Target, a Streptomyces protein of the peptidase inhibitor family I36 (possibly a single domain): MTRTPIRRRVAAVATTALLALGTGALSASPASAAPAGCPSGAACIYGGPDGSGGVTNQYWSRGVHKLYNQVGVHTVFNNQTDDWKFQLCRGSNGEDCDWTFYEGAWTDLDLTPFNSVIVSP

Starting binder, a nanobody of 124 residues: QVQLVESVGGLVQPGDSLRLSCAASGPTFGAIVLAWFRQVPGKEREFVSHILAKGRAKYADSVEGRFTISRDSAKRTVYLQMNTLAPEDTAAYYCAALNPRTTSPEKAEGYGSWGQGTLVTVSS

Backbone model:
Amino acid sequence: MTRTPIRRRVAAVATTALLALGTGALSASPASAAPAGCPSGAACIYGGPDGSGGVTNQYWSRGVHKLYNQVGVHTVFNNQTDDWKFQLCRGSNGEDCDWTFYEGAWTDLDLTPFNSVIVSP
Amino acid sequence: QVQLVESVGGLVQPGDSLRLSCAASGPTFGAIVLAWFRQVPGKEREFVSHILAKGRAKYADSVEGRFTISRDSAKRTVYLQMNTLAPEDTAAYYCAALNPRTTSPEKAEGYGSWGQGTLVTVSS
């Protein structure tokens, strides 16, 4: 007597569930790679958007750092480790910080309103 | 704005495992802290887990050791592997994306985008 293995039920479930879950990925754009050039352990601002213009500002040390002449859209990348944060602040001394980059986060951001950054654990 | 779509949940027995997925779309997909919350009717949404862009994760005490959050950046998908399920895990599960204008990654108020939710029922 040959028994039909229960594998057919698993295969049917795998076909339906895997294809349905897999097609969910088709509704999303491919993820962009993190911008190049920011050393591990640093938070970085780039000269332009899309990782363009190279890294123009690197931040390694805890504290408030003033921003100068940051007009228009720039790539910002927090490549720090150990759950350190990088914040963009409207005040020049770390006041009114309304954009927080957690470990590994990056985006293009209009930096015109920002006048300081905070590096903190 | 980020759009979030959860997989179908399910009805399971105590001790079973279930894996949820959530597909993210939108312009900030590579930079986002992603999270799972859950809600029992009549109660506030409860933090379950979040994952940072580089994969660092945090868990509520009630699920640590049983649940695992992960992400696949190529597929723009976050997962919640739920092991050793118990009746107290019965809830609607929500995928969420952190509002970058806040510093509250363990509180629902810190999240700016939400999925519609998916029901997980663990029979008693």

The site centred on the target's strands around W99 and W106 and the loop between them, which carries Y102 and E103, with the acidic D82 and D83 nearby. The nanobody's CDR1 lay against target A105 and W106, CDR2 against E103 and G104, and CDR3 along D98 to T100. Residues are numbered sequentially along each chain, not by an antibody scheme. All structures and effects described here are model predictions, plausible but untested by experiment. Each trial was compared with the baseline, the best design up to that point.

The first trial combined F29V and P100A. In CDR1, F29 had rested on target A31, while P100 in CDR3 lay against target W99 and shared a backbone hydrogen bond with target T100. Predicted affinity fell. The binder shifted and V29 only grazed target W106, although A100 kept the proline's contacts. Lost aromatic bulk or a looser CDR3 could each have been responsible.

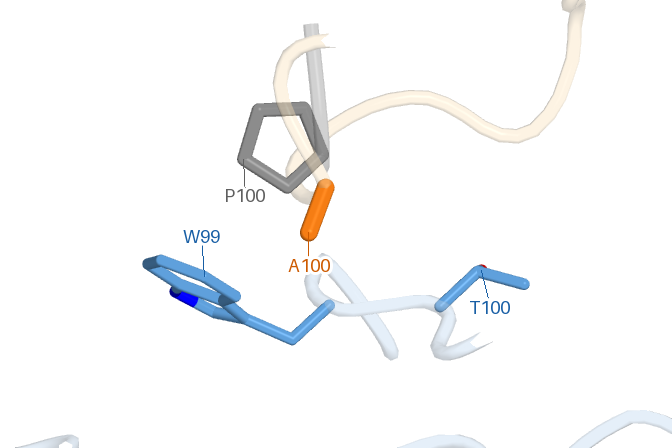
P100A beside target W99 and T100, with the old side chain in gray, the new one in orange and target residues in blue. Only one of the repeated predictions is pictured each time, with dashes for its possible hydrogen bonds; a bond that most other predictions lack is treated as absent in the text.

Trial 2 paired V33L in CDR1 with L52I in CDR2. V33 had packed against target Y102, and L52 had brushed target D83, Y102 and E103. Predicted affinity was lower, and the complex could not be modelled with confidence. The space around the tyrosine may have been sensitive to shape, but there were no reliable contacts to show this.

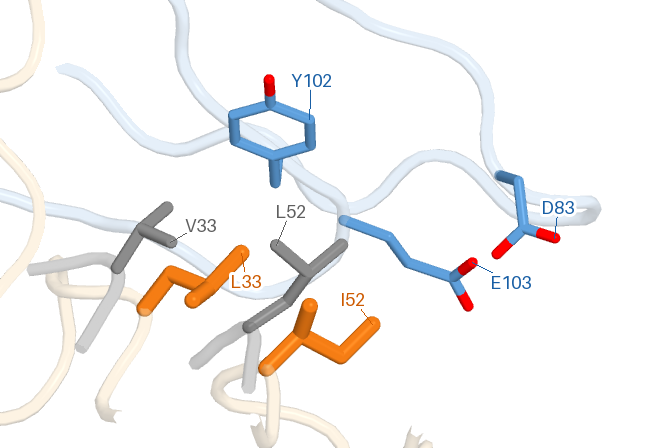
L52I and V33L with target D83, Y102 and E103.

Trial 3 made two substitutions in CDR3, T102S and P105R. The threonine had only skimmed target T100 and Y102, and the proline had rested on Y102. Predicted affinity rose sharply, and this design became the baseline. R105 stayed against the tyrosine and formed a salt bridge with target D83, while S102 made a backbone hydrogen bond to the tyrosine. The binder also moved, bringing its T28 onto target W99, L52 onto Y102 and G30 into backbone pairing with W106, while its K54 lost hydrogen bonds to target N79. Arginine plausibly suited a position between an aromatic ring and an acid, though this trial could not separate the two substitutions.

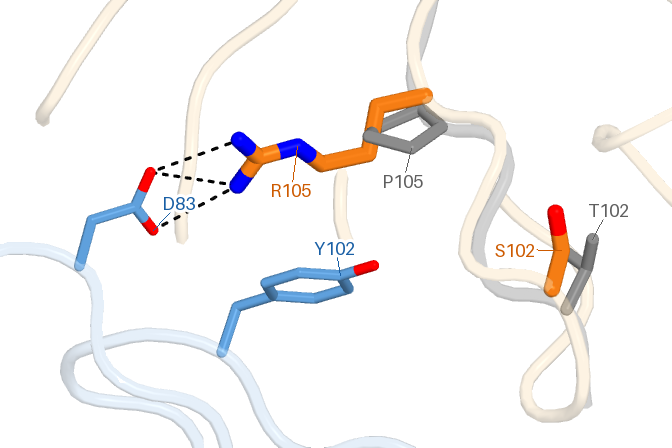
P105R and T102S with target D83 and Y102.

In trial 4, P100L replaced the proline that lay on target W99 and bonded to the T100 backbone. The substitution was expected to reduce affinity greatly. Leucine kept both contacts and added hydrogen bonding to T100, but the neighbouring binder R101 lost its backbone bond with target D98. Proline's rigid ring probably helped hold CDR3 in register with the target strand.

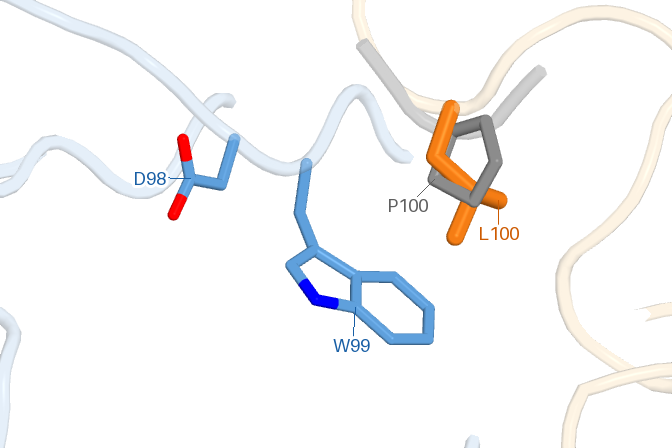
P100L with target D98 and W99.

Trial 5 introduced A31I and R105I. Binder A31 had paired with the backbone of target W106 and touched T107, while R105 had engaged target D83 and Y102. Predicted affinity fell steeply. I31 packed against target A105, W106 and T107 but lost the backbone bond. I105 retained the tyrosine contact without the salt bridge, and binder R56 paired with D83 instead. Either substitution could have contributed, as each gave up a polar interaction.

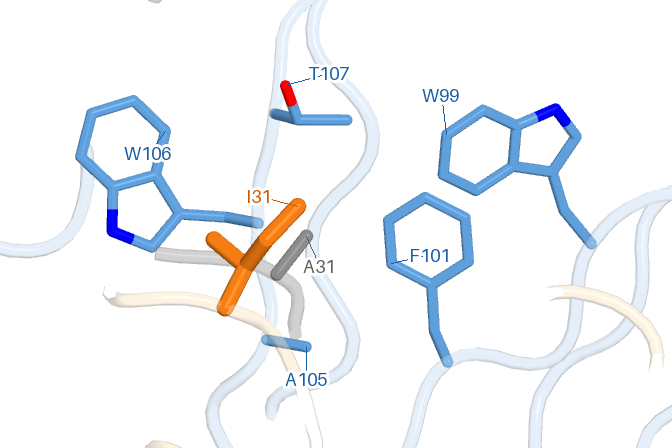
A31I with target W99, F101, A105, W106 and T107.

Trial 6 tested R105P alone, returning proline to the position that contacted target D83 and Y102. Predicted affinity was much lower. P105 still met the tyrosine, but the salt bridge disappeared, as did the bond between binder G30 and target W106. Because S102 remained, the result pointed to the arginine as a major source of the gain in trial 3.

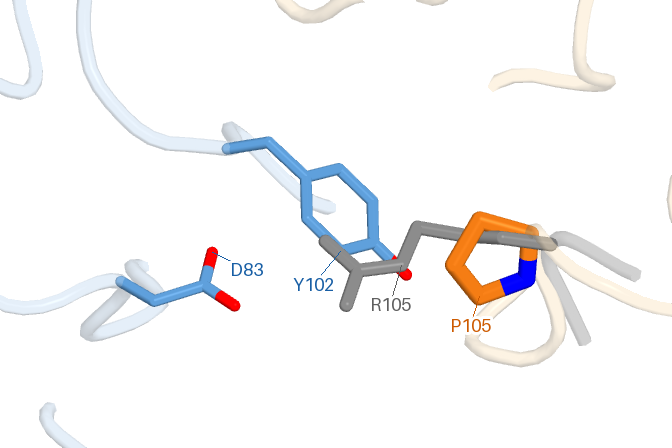
R105P with target D83 and Y102.

In trial 7, A53M enlarged a CDR2 residue that sat against target G104 and A105. Predicted affinity was essentially unchanged, and the baseline was kept. Methionine touched the same residues, while binder K54 traded its backbone bond with target E103 for a hydrogen bond to N79. There seemed to be room for a longer side chain but little for it to gain.

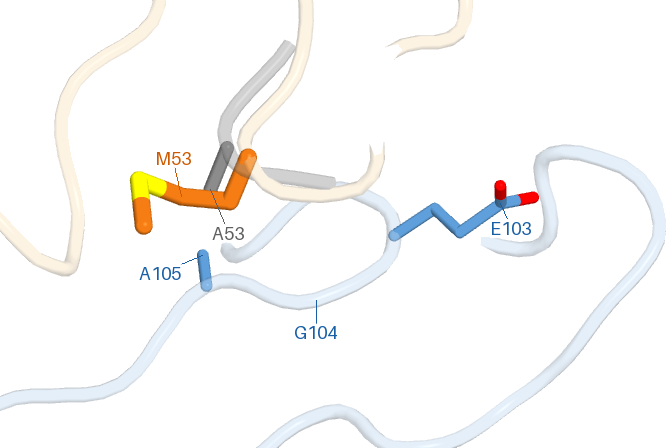
A53M with target E103, G104 and A105.

Trial 8 combined R56V and P100N. R56, in CDR2, had lain against target D83 and formed a salt bridge with E103, and P100 had contacted target W99 and T100. Together they were expected to reduce affinity. V56 made no lasting contact, leaving binder K54 to pair with E103, whereas N100 preserved the proline's interactions. Both the loss of a positive charge beside an acidic patch and the loss of loop rigidity were plausible causes.

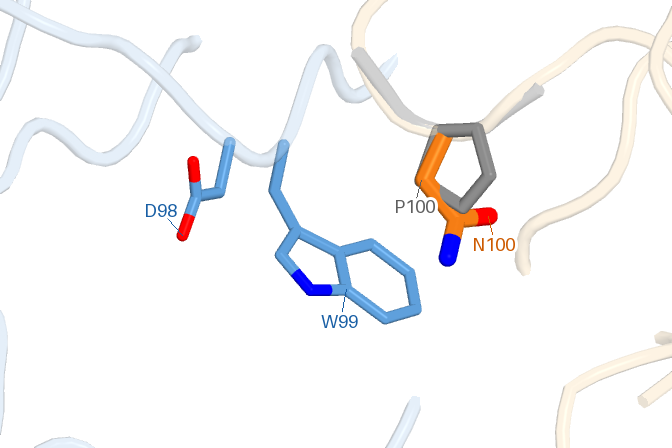
P100N with target D98 and W99.

Trial 9 made the substitution K54S in CDR2, where lysine had packed against target E103 and G104 and paired with the E103 backbone. Predicted affinity rose, and serine was carried into the baseline. S54 kept the backbone bond and added a side-chain hydrogen bond to E103. A short hydroxyl group probably met the glutamate with less loss of flexibility than a long lysine incurred at the interface.

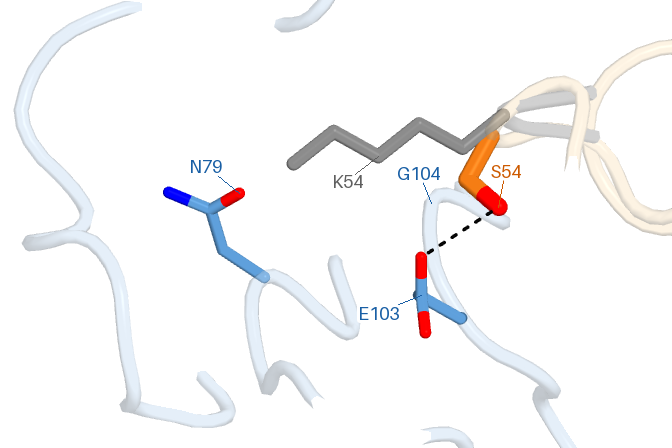
K54S with target N79, E103 and G104.

In trial 10, L52S was combined with S54K. L52 had rested on target Y102, and S54 had been hydrogen bonded to E103. A large fall in predicted affinity followed. S52 lost the tyrosine, K54 bonded to target N79 in place of E103, and the binder shifted, with CDR1 losing contacts to target W99, W106 and T107. The fall exceeded the gain from K54S, suggesting that the loss of hydrophobic packing at position 52 also counted.

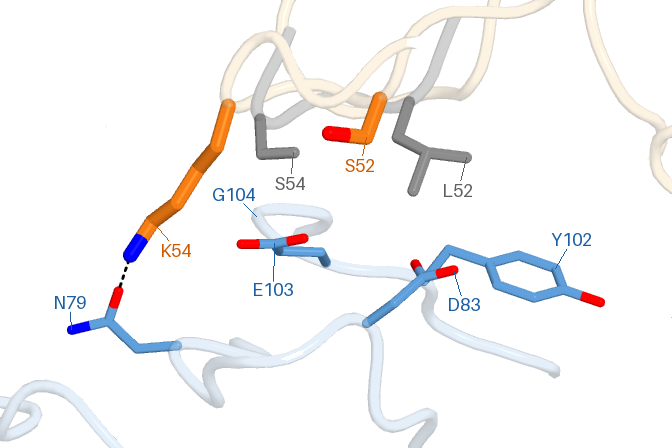
S54K and L52S with target N79, D83, Y102, E103 and G104.

Trial 11 placed an aromatic ring in CDR3 through L98Y, at a leucine that had packed against target Y102. Predicted affinity was far lower. Y98 both touched and hydrogen bonded to that tyrosine, but binder S102 lost its own bond to it, R101 lost a salt bridge with target D96, and T28 left target W99. The larger ring apparently disturbed its surroundings.

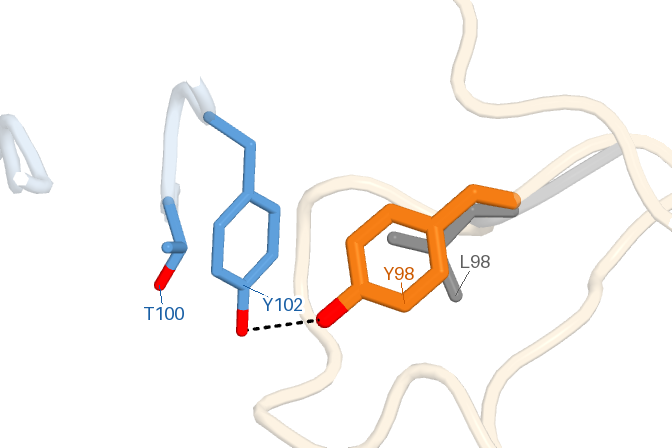
L98Y with target T100 and Y102, the old binder superimposed on the new pose.

Trial 12 tried L98F at the same contact with target Y102. This substitution was also expected to reduce affinity substantially. F98 remained on the tyrosine, but the binder moved and its G30 and A31 lost their backbone bonds with target W106. Since phenylalanine has no hydroxyl, the bulk and flat shape of the ring were the likely problem in both aromatic variants.

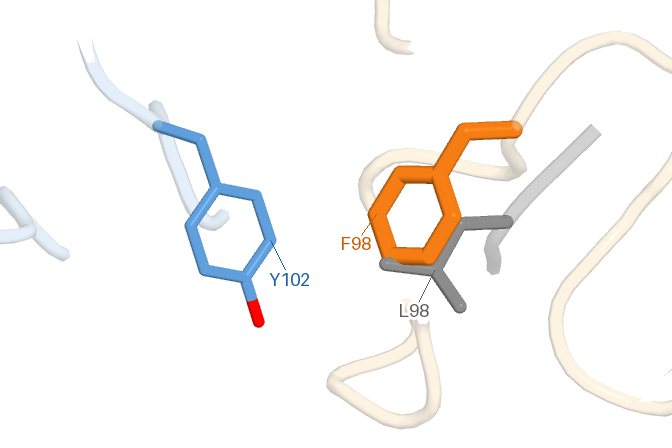
L98F with target Y102.

In trial 13, G30N added a side chain to the CDR1 glycine that had paired with the backbone of target W106. Predicted affinity was higher, and the design became the new baseline. N30 kept that bond, packed against the tryptophan and hydrogen bonded to the backbone of target A31. Binder S73, in the framework, also came to touch target S32. A side chain here probably covered more of the tryptophan and steadied the loop.

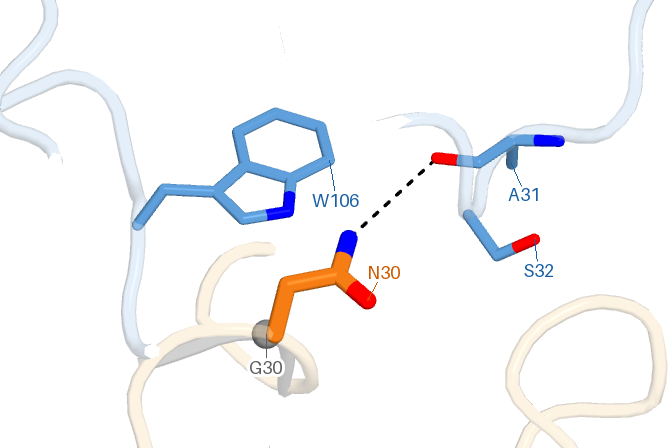
G30N with target A31, S32 and W106.

Trial 14 exchanged that asparagine, with its contacts to target A31 and W106, for threonine (N30T). Predicted affinity held about level, so N30 stayed. T30 preserved the packing and backbone pairing with W106 and directed its side-chain hydrogen bond to that residue's backbone, while the contact between binder S73 and target S32 lapsed. What the two small polar residues shared at W106 seemed to matter more than the bond to target A31.

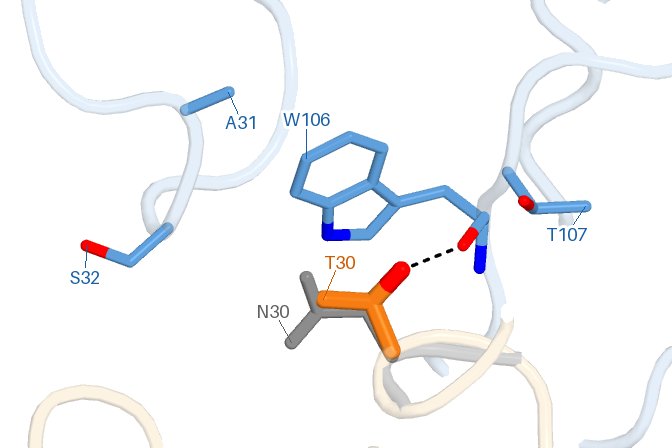
N30T with target A31, S32, W106 and T107.

Trial 15 reversed a CDR3 charge with R101E. The arginine had formed salt bridges with target D96 and D98, besides packing on D98 and pairing with its backbone. Predicted affinity scarcely changed, and the substitution was not adopted. E101 lost the salt bridges but kept the packing and the backbone bond. Those ion pairs may have been exposed to water, where they would be worth little.

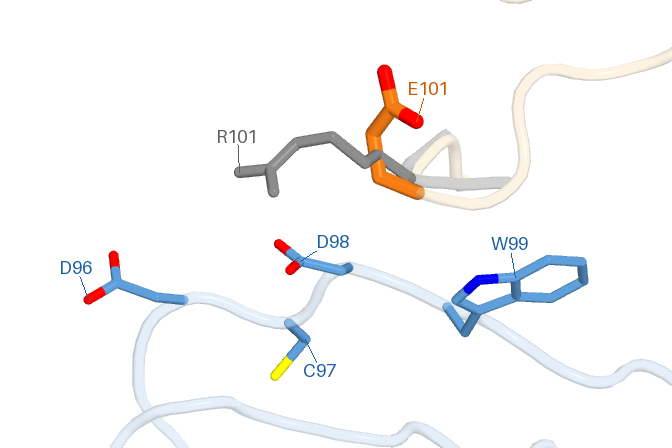
R101E with target D96, C97, D98 and W99.

In trial 16, S102R replaced the CDR3 serine that made a backbone hydrogen bond to target Y102. Predicted affinity was about the same, and serine was retained. R102 made the same bond and gained nothing else, as would be expected if its side chain pointed away from the target.

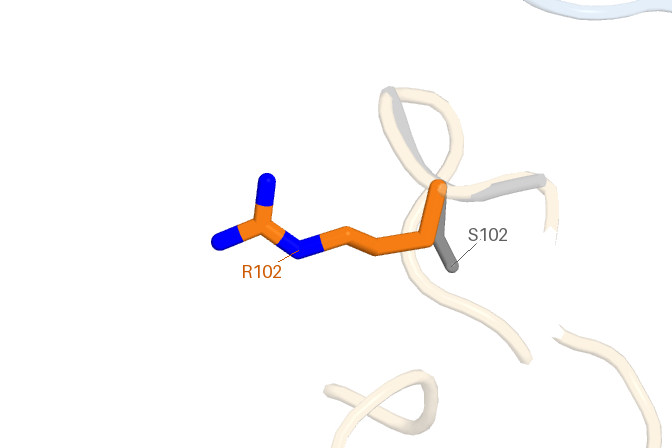
S102R, with no target residue near enough to be drawn.

Trial 17 introduced S54P, where serine had bonded to target E103 through both backbone and side chain. Predicted affinity fell. P54 packed against target E103 and G104 but made no hydrogen bonds, and binder A53 and R56 lost contact with target A105 and D83, respectively. Proline has neither a hydroxyl nor a backbone NH, which probably explained the loss.

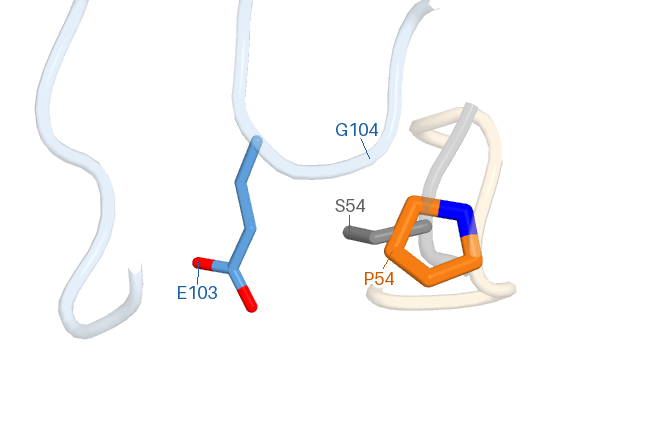
S54P with target E103 and G104.

Trial 18 shortened the CDR2 leucine lying on target Y102, through L52V. There was no appreciable change in predicted affinity, and the baseline stood. V52 touched both Y102 and E103, and binder A53 gained a backbone bond with E103. A smaller hydrophobic residue appeared sufficient to maintain the packing that serine had lost.

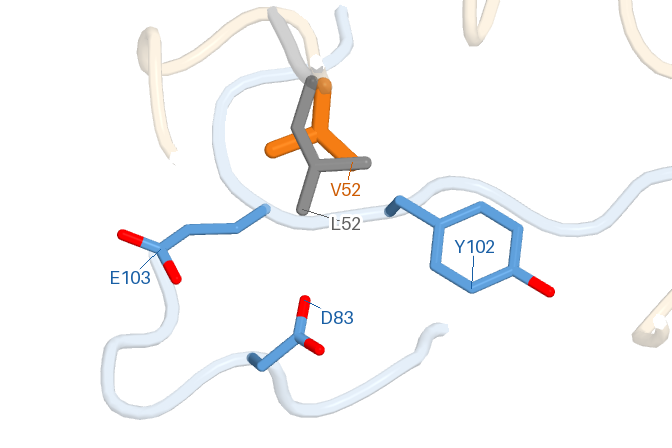
L52V with target D83, Y102 and E103.

The best design overall was that of trial 13, carrying G30N, K54S, T102S and P105R. Its predicted affinity was much higher than that of the starting nanobody, and its interface was modelled with confidence.

Its sequence was: QVQLVESVGGLVQPGDSLRLSCAASGPTFNAIVLAWFRQVPGKEREFVSHILASGRAKYADSVEGRFTISRDSAKRTVYLQMNTLAPEDTAAYYCAALNPRSTSREKAEGYGSWGQGTLVTVSS

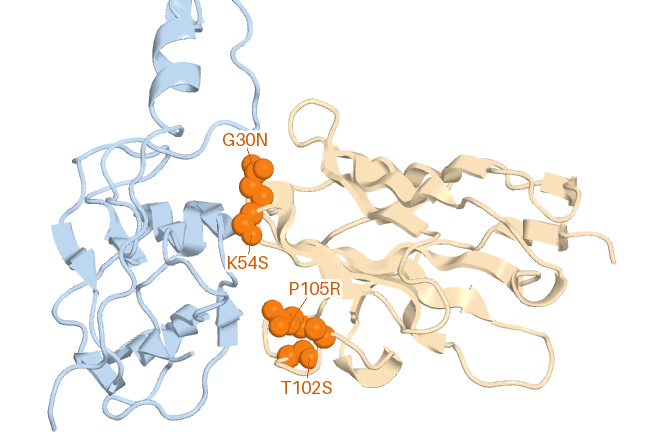
The whole final complex, with the target in pale blue, the binder in pale orange and the side chains that differ from the start as orange spheres.

The predictions favored a binder that surrounded target Y102 with aliphatic side chains and paired its backbone with the neighbouring target segments. The clearest preferences were in CDR3: arginine at binder position 105, reaching both target Y102 and D83, proline at 100 against target W99, and leucine at 98. Elsewhere they favored a small polar residue, asparagine or threonine, at binder position 30 against target W106, serine at 54 for hydrogen bonds to target E103, and leucine or valine at 52. Binder A31, V33 and R56 also formed part of the interface, but were changed only alongside other residues, so the case for keeping them was less certain. Binder positions 53, 101 and 102 tolerated the replacements tried. The changes to avoid, on these predictions, were aromatic rings at 98, proline or lysine at 54, and removal of P100 or R105. Added contacts were a poor guide when they came at the expense of the backbone hydrogen bonds that aligned the loops with the target.